Student: The target is a cupin domain-containing protein from Pseudomonadota.

Target sequence: MQSPIAIRATEAPARTKPTNYPEPFASRMRGRTKRPLGDLFGLSNFGVNLTTLEPGAVSALQHRHSRQDEFVYVLEGEAVLVAGNTETVLGPSMCAGFKAGGISHHLENRSEAPVTYLEVGDRTKGDEVSYPADDLVGELGPQGWAFRRKDGSPY

Starting minibinder: ETEYERLERQAMLYMALLRNAEENKGAASSDADDASSGSGGGMDPEEKEATRAQLMAILRAMEEERRQ

A model of the two together, with the target as the first chain:
Amino acid sequence: MQSPIAIRATEAPARTKPTNYPEPFASRMRGRTKRPLGDLFGLSNFGVNLTTLEPGAVSALQHRHSRQDEFVYVLEGEAVLVAGNTETVLGPSMCAGFKAGGISHHLENRSEAPVTYLEVGDRTKGDEVSYPADDLVGELGPQGWAFRRKDGSPY
Amino acid sequence: ETEYERLERQAMLYMALLRNAEENKGAASSDADDASSGSGGGMDPEEKEATRAQLMAILRAMEEERRQ
């Protein structure tokens, strides 16, 4: 059976693994649902997700990538974009881009309704993710993302 | 649209996701979904098994609908 040519994005299967973060960070990712649209179509060069955050949920720990760009586009609801020391409310049709090596960021749902957004990220090899507020570093290797403490020790 | 047709479409989507994950064996679990807003990627073995279980549940529901 061939992959579908086009789909309704809200019908795409959600990721069954809620997070790749080790504890104690994994428990902070409650209320996030990701539907990997790019993977459903077999895209390999970049990822595209339809992501929903319930009230109180966050998109990720505040972070920045060394090599990968990111882009988000809000479809419904609103999220607070935390970027460095700046907070900006993103509502429907608002978007943001985060170049590699740029400002650390994430989204928070501080409203009382779900927010749904499209997120795009490339898969440039050799990427490292740093987390300014948490004792965590992520490194993209041949076997996927690996997480460790900033001193290099494993979790 | 009938319930059977809805279930059939869902099964097709799960099968496509599993097929693409198998084709990307070396890249399974390659994205730090939690580190970035946009990363996709493959599935680790545990996630693949959970996804297969979802597909099997849909296929069972389709068979039940066909009998009604």
């Amino acid at each position: 059976m061939q992959s579908p040519i086009a789909i309704r994005a809200t019908e795409a299967p959600a990721r069954t693994k809620p997070t790749n973060y080790p504890e104690p960070f994994a428990s902070r990712m409650r209320g996030r649902t990701k539907r990997p649209l790019g993977d459903l179509f077999g895209l390999s060069n970049f990822g595209v997700n339809l992501t929903t955050l319930e009230p109180g949920a966050v998109s990720a720990l505040q972070h920045r990538h060394s090599r990968q760009d990111e882009f988000v586009y809000v479809l419904e609801g609103e999220a607070v974009l935390v970027a460095g020391n700046t907070e900006t409310v993103l509502g429907p049709s608002m978007c943001a881009g985060f170049k590699a090596g740029g400002i650390s960021h994430h989204l928070e749902n501080r409203s009382e309704a779900p927010v749904t957004y499209l997120e795009v990220g490339d898969r440039t090899k050799g990427d490292e993710v740093s987390y300014p507020a948490d004792d965590l570093v992520g490194e993209l290797g041949p076997q996927g993302w690996a997480f460790r403490r900033k001193d290099g020790s494993p979790y | 649209e009938t319930e059977y047709e809805r279930l059939e479409r869902q099964a097709m989507l799960y099968m496509a996701l599993l097929r693409n994950a198998e084709e990307n064996k070396g890249a399974a679990s390659s994205d730090a979904d939690d580190a970035s807003s946009g990363s996709g990627g493959g599935m680790d073995p545990e996630e693949k098994e959970a996804t297969r279980a979802q597909l099997m549940a849909i296929l069972r529901a389709m068979e039940e609908e066909r009998r009604q």

Tutor: Every structure and every effect on binding here is computed, not measured.

Student: What does D31N do?

Tutor: It ties with the starting design in silico. In the binder's loop, Asp31 forms a salt bridge with target Arg123, whereas Asn31 makes a backbone hydrogen bond to target Asn20. The exchange seems even, and the start remains the baseline.

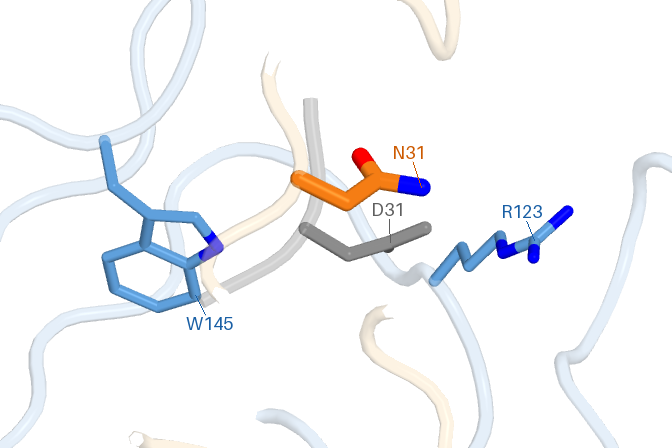
D31N near target Arg123 and Trp145, with the old side chain gray, the new one orange and target residues blue. The close-ups each come from a single predicted structure, whose polar contacts are dashed; some don't hold up in repeat predictions, and the text doesn't count them.

Student: And D33W with S36L?

Tutor: The prediction is about the same, so neither is kept. Loop residue Trp33 extends beyond target Lys34 to Arg15, Thr19 and Asn20, while Leu36 reaches target Ser59 and Glu70. Extra contact need not bring a gain.

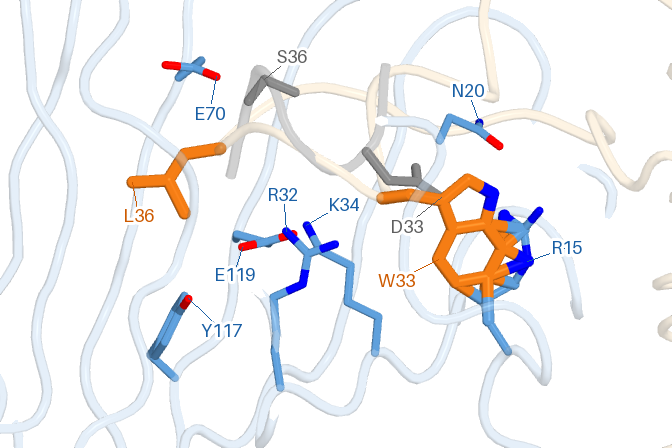
D33W and S36L among target Arg15, Asn20, Lys34 and Glu70.

Student: How about L13M and S30W?

Tutor: This design outperforms the start in silico and becomes the baseline. In the first helix, Met13 keeps leucine's contacts with target Glu11, Pro13 and Leu40, and adds Ile7. In the loop, Ser30 only grazes the target, but Trp30 lies against its Gly47, Asn49, Glu119, Val120, Gly121 and Arg123. The broad ring plausibly fills vacant space, though either substitution could contribute.

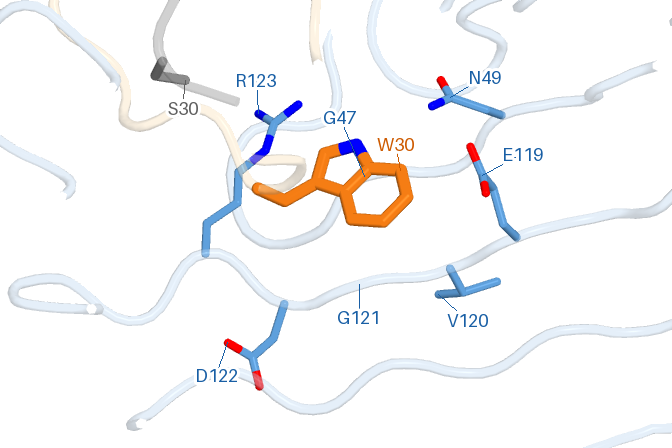
S30W against target Gly47, Asn49 and Glu119 through Arg123, with the old binder overlaid on the new pose.

Student: What happens with S37T?

Tutor: It draws level in silico, and Ser37 stays. Either loop residue just brushes target Asn20 and Gln143, so the added methyl probably has little to rest against.

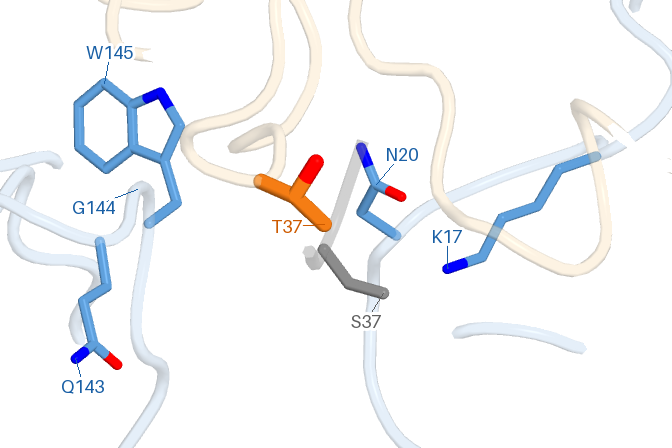
S37T near target Asn20, Gln143, Gly144 and Trp145.

Student: And A32L plus E47K?

Tutor: The pair underperforms in silico and is dropped. Glu47, in the second helix, forms a salt bridge with target Arg15; lysine puts a positive charge there instead, which probably repels. Loop position 32 also moves from target Trp145 to Glu119, so the blame cannot be separated.

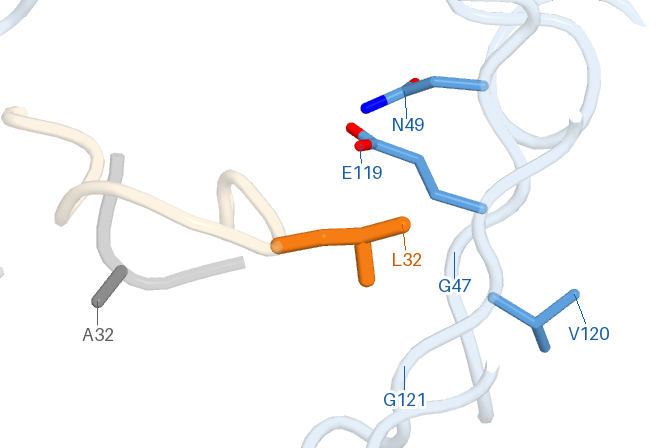
A32L near target Asn49 and Glu119, with the old binder overlaid on the new pose.

Student: What about M13Q with W30S?

Tutor: In silico it underperforms, leaving the baseline in place. Polar Gln13 loses target Ile7 and Glu11, and Ser30 gives up the tryptophan's extensive packing. This suggests that nonpolar bulk matters at one or both positions.

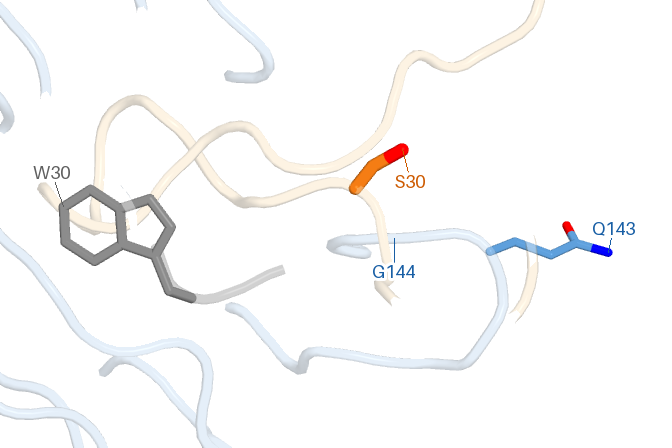
W30S near target Gln143 and Gly144, with the old binder overlaid on the new pose.

Student: How do R19V and A28Y fare?

Tutor: They match the baseline in silico and are not adopted. On the first helix, Val19 loses arginine's hydrogen bond to target Ser3. In the loop, Tyr28 trades a backbone hydrogen bond to target Arg123 for packing against Leu140 and Pro142. Gains and losses may cancel.

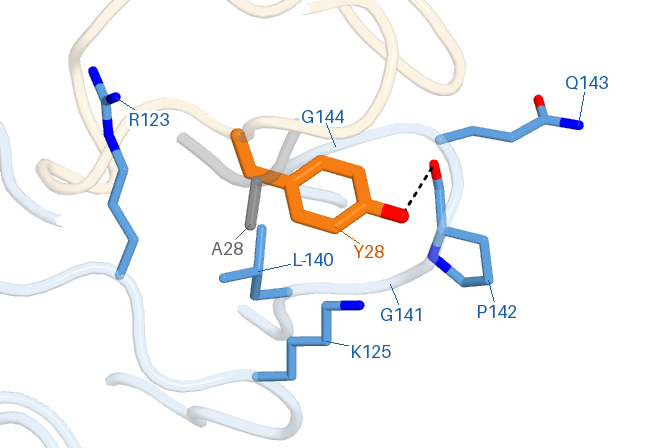
A28Y near target Arg123, Leu140 and Pro142.

Student: And N20D with D44N?

Tutor: That design underperforms in silico and is set aside. The binder's helical Asn20 hydrogen-bonds to the backbone of target Asp39 and Leu40. Aspartate cannot donate such bonds and brings negative charge beside target Asp39. Loop residue Asn44 also loses the salt bridge to target Lys17, and the pose shifts. Either substitution could be responsible.

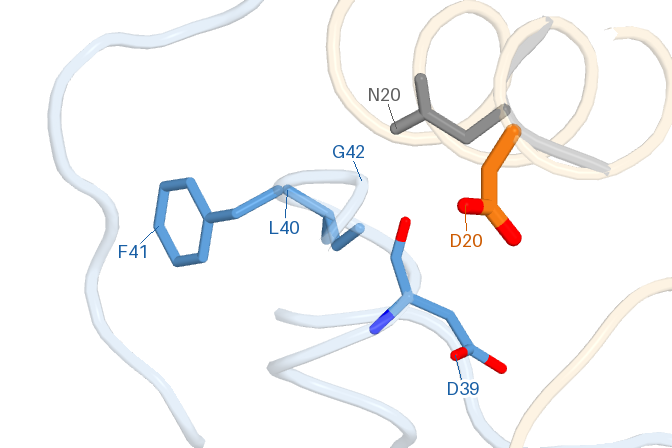
N20D beside target Asp39, Leu40, Phe41 and Gly42.

Student: What does A28P do?

Tutor: Proline outperforms alanine in silico and joins the baseline. It keeps the backbone hydrogen bond to target Arg123, which tyrosine loses, and settles against target Arg123 and Lys125. Its ring may also steady the loop in a suitable shape.

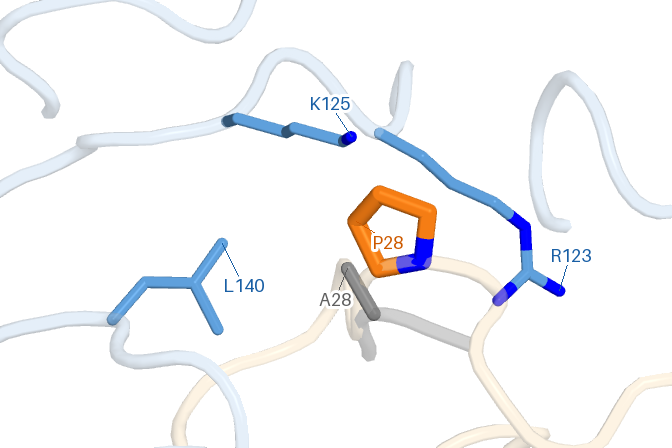
A28P beside target Arg123, Lys125 and Leu140.

Student: What about A11Y and R19P?

Tutor: They underperform by a wide margin in silico and are discarded. In the baseline, Ala11 touches target Met1 and Arg19 hydrogen-bonds to target Ser3, but the variant cannot be placed reliably. Proline may disrupt the first helix where valine is tolerated, though the bulky tyrosine could also interfere.

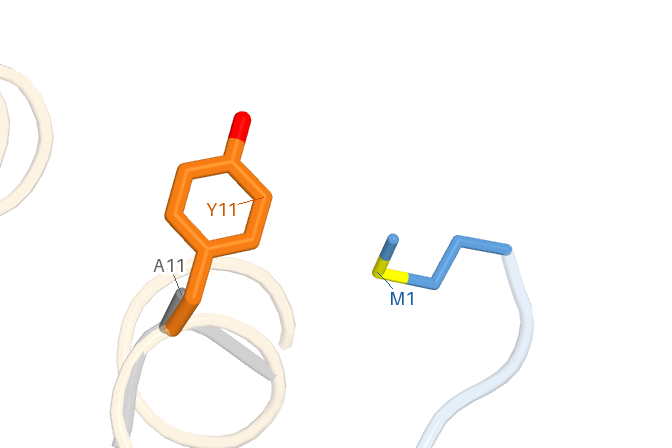
A11Y near target Met1.

Student: And D31F?

Tutor: It underperforms in silico, so Asp31 stays. In this baseline, the aspartate pairs with target Lys34 and hydrogen-bonds to Asn49, despite the nearby negative Glu119. Phenylalanine instead leans on target Arg123, and the pose moves. Given the earlier tie with asparagine, polarity may matter more than charge.

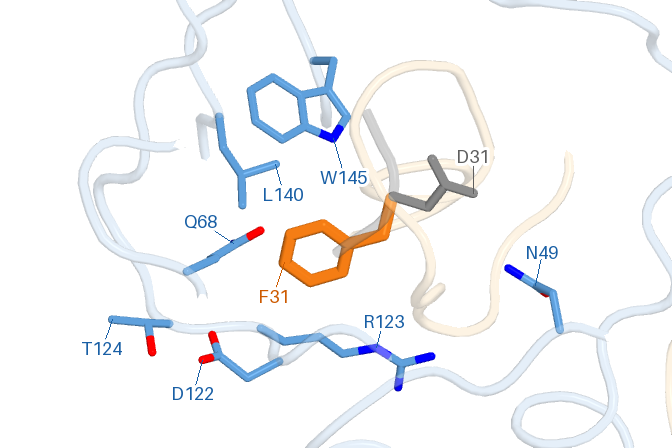
D31F among target Asn49, Arg123 and Trp145.

Student: How does A32P with A35S do?

Tutor: It outperforms the baseline in silico, and both substitutions carry forward. Pro32 keeps alanine's contact with target Trp145, adds target His65 and Phe147, and makes a backbone hydrogen bond to target Asn20. Position 35 touches target Lys17 either way. Proline often sits well against aromatic rings, a plausible explanation that this pair does not isolate.

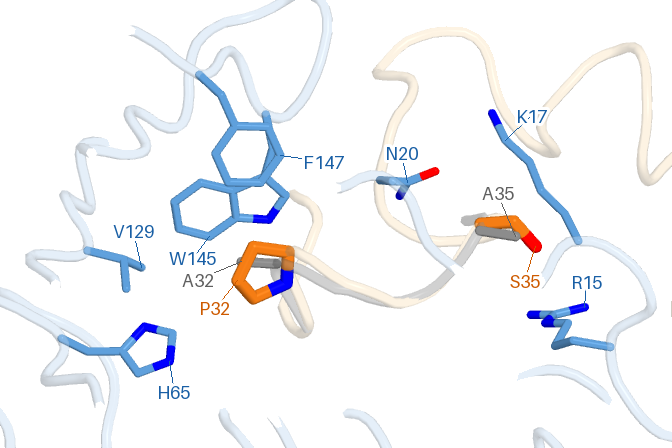
A32P and A35S with target Lys17, His65, Trp145 and Phe147.

Student: What about A27V and S39Y?

Tutor: Together they outperform in silico, giving a new baseline. Ala27 hardly reaches target Ser44, while the branched valine rests against both Ser44 and Arg123. Further along the loop, Ser39 skims target Gln143 and Gly144, and Tyr39 finds no lasting partner. The contacts point toward valine, but neither substitution is tested alone.

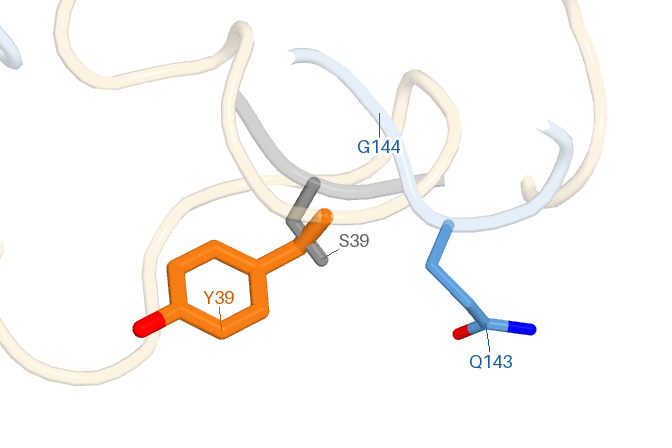
S39Y near target Gln143 and Gly144.

Student: And E8Y with M43F?

Tutor: The computed result is essentially unchanged, so the baseline stands. Helical Tyr8 meets target Met1 more fully than glutamate does, but a chain end may be too mobile to offer much. Loop position 43 only grazes target Arg15 with either side chain.

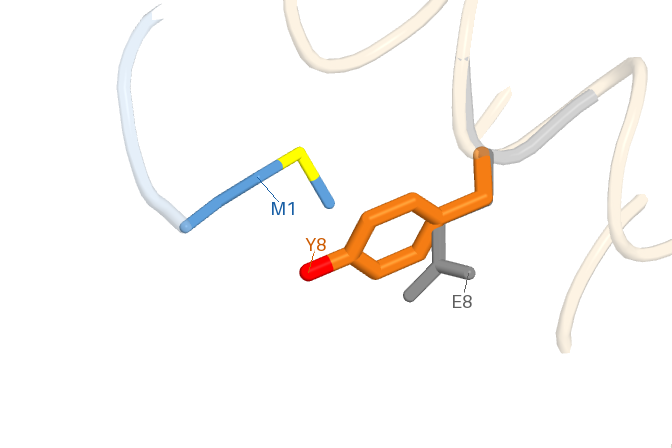
E8Y beside target Met1.

Student: What happens with D33Y?

Tutor: Tyrosine underperforms in silico and is not kept. Asp33 now forms salt bridges with target Arg32 and Lys34 and a hydrogen bond to Tyr21. Tyr33 reaches target Ala60 and His63 but forfeits both bridges. The earlier tryptophan may be tolerated because Asp33 lacks this network in the starting design.

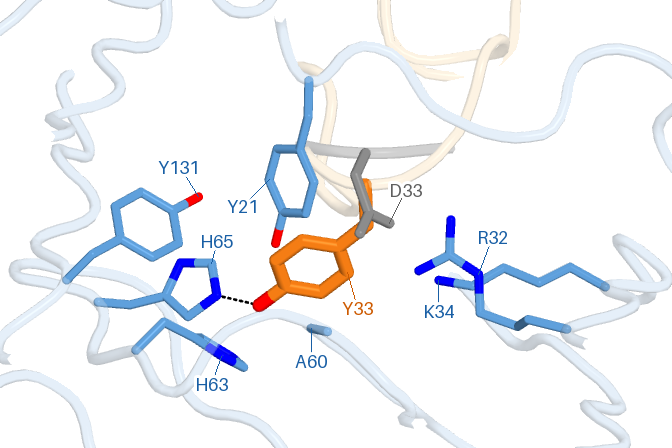
D33Y among target Tyr21, Arg32, Lys34 and His63.

Student: How about W30S with P32A?

Tutor: This design underperforms heavily in silico, so Trp30 and Pro32 remain. Of tryptophan's partners, Ser30 retains only target Arg123. Ala32 still touches target Trp145 and Phe147 but loses His65 and Val129. Shrinking both side chains probably hollows out the loop's packing, with each one's share unknown.

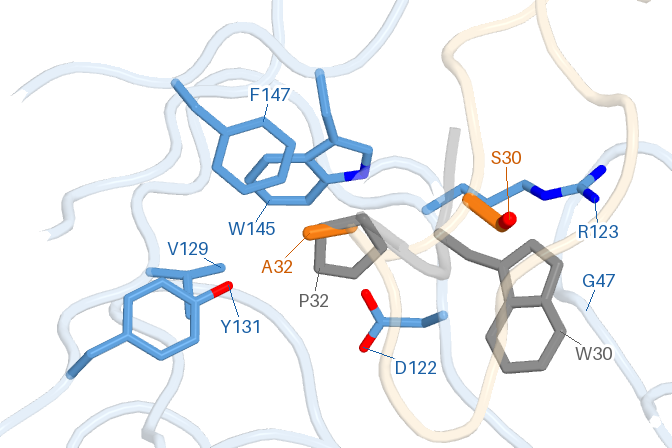
W30S and P32A near target Gly47, Arg123, Val129, Trp145 and Phe147.

Student: And L17Q?

Tutor: In silico, glutamine underperforms leucine, which stays. From the first helix, Leu17 nestles against target Pro13, Asp39 and Leu40. Gln17 loses target Asp39, and binder Asn20 loses its bond to that residue's backbone. A polar amide seems poorly suited to this largely nonpolar patch.

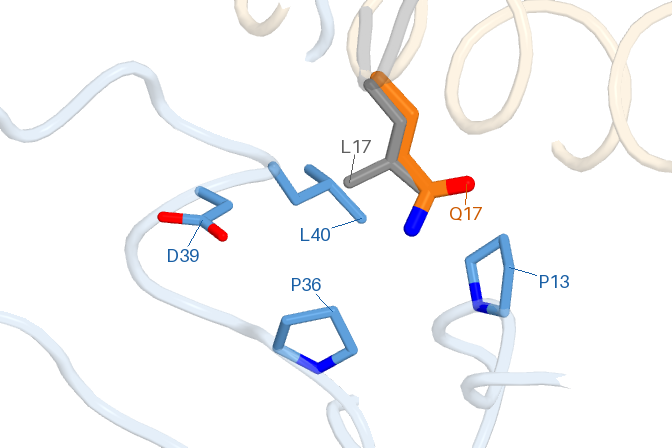
L17Q beside target Pro13, Asp39 and Leu40.

Student: What does K25P do?

Tutor: It underperforms greatly in silico and is rejected. Neither residue at this loop position holds a contact with the target, so direct contacts do not explain the drop. Neighboring binder Asn24 loses its hydrogen bond to the backbone of target Gly42, suggesting that proline distorts the exit from the first helix.

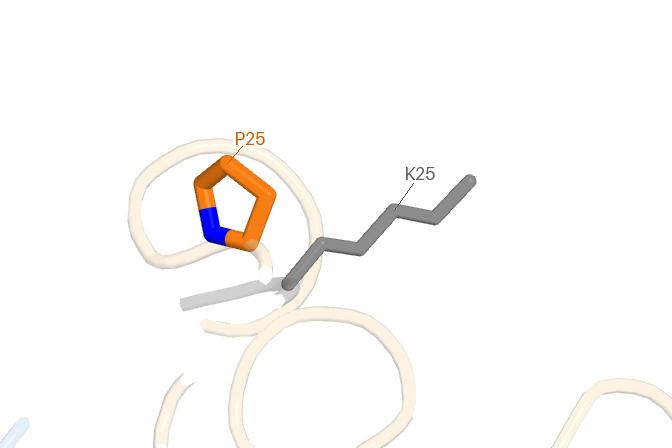
K25P, with no target residue close enough to be drawn.

Student: Which design is best overall?

Tutor: The one carrying L13M, A27V, A28P, S30W, A32P, A35S and S39Y. It far outperforms the start in silico, and its interface is confidently predicted.

Final sequence: ETEYERLERQAMMYMALLRNAEENKGVPSWDPDDSSSGYGGGMDPEEKEATRAQLMAILRAMEEERRQ

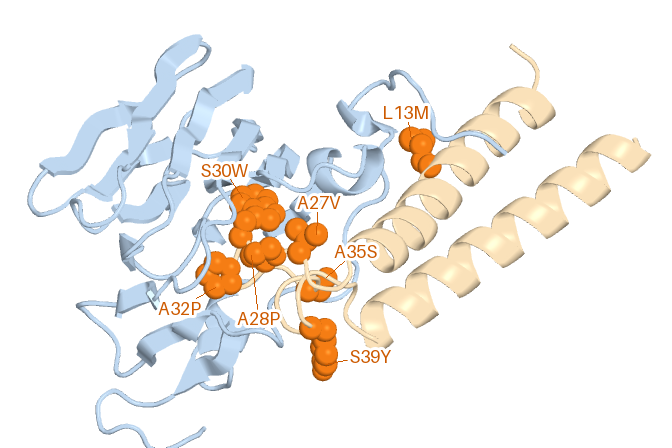
The final complex, with the target pale blue, the binder pale orange and side chains that differ from the start as orange spheres.

Student: So what does this target want from a binder?

Tutor: The predictions favor a closely fitted loop. That means a large aromatic at binder position 30, against target Gly47 to Asn49 and Glu119 to Gly121; proline at 28, and perhaps valine at 27, beside target Arg123; and proline at 32 against target His65, Trp145 and Phe147. Of these, only Pro28 shows its benefit in isolation. Nearby, they favor a polar residue at binder position 31, and aspartate at 33 facing target Arg32 and Lys34.

On the first helix, they favor nonpolar Met13 and Leu17 against target Pro13 and Leu40, with binder Asn20 donating hydrogen bonds to the target backbone. Acidic residues at binder positions 44 and 47 appear to suit target Lys17 and Arg15, though that evidence comes from paired substitutions.

They argue against introducing like charges beside target Asp39 or Arg15, trading established salt bridges for aromatic bulk, and placing proline within the first helix or at its exit.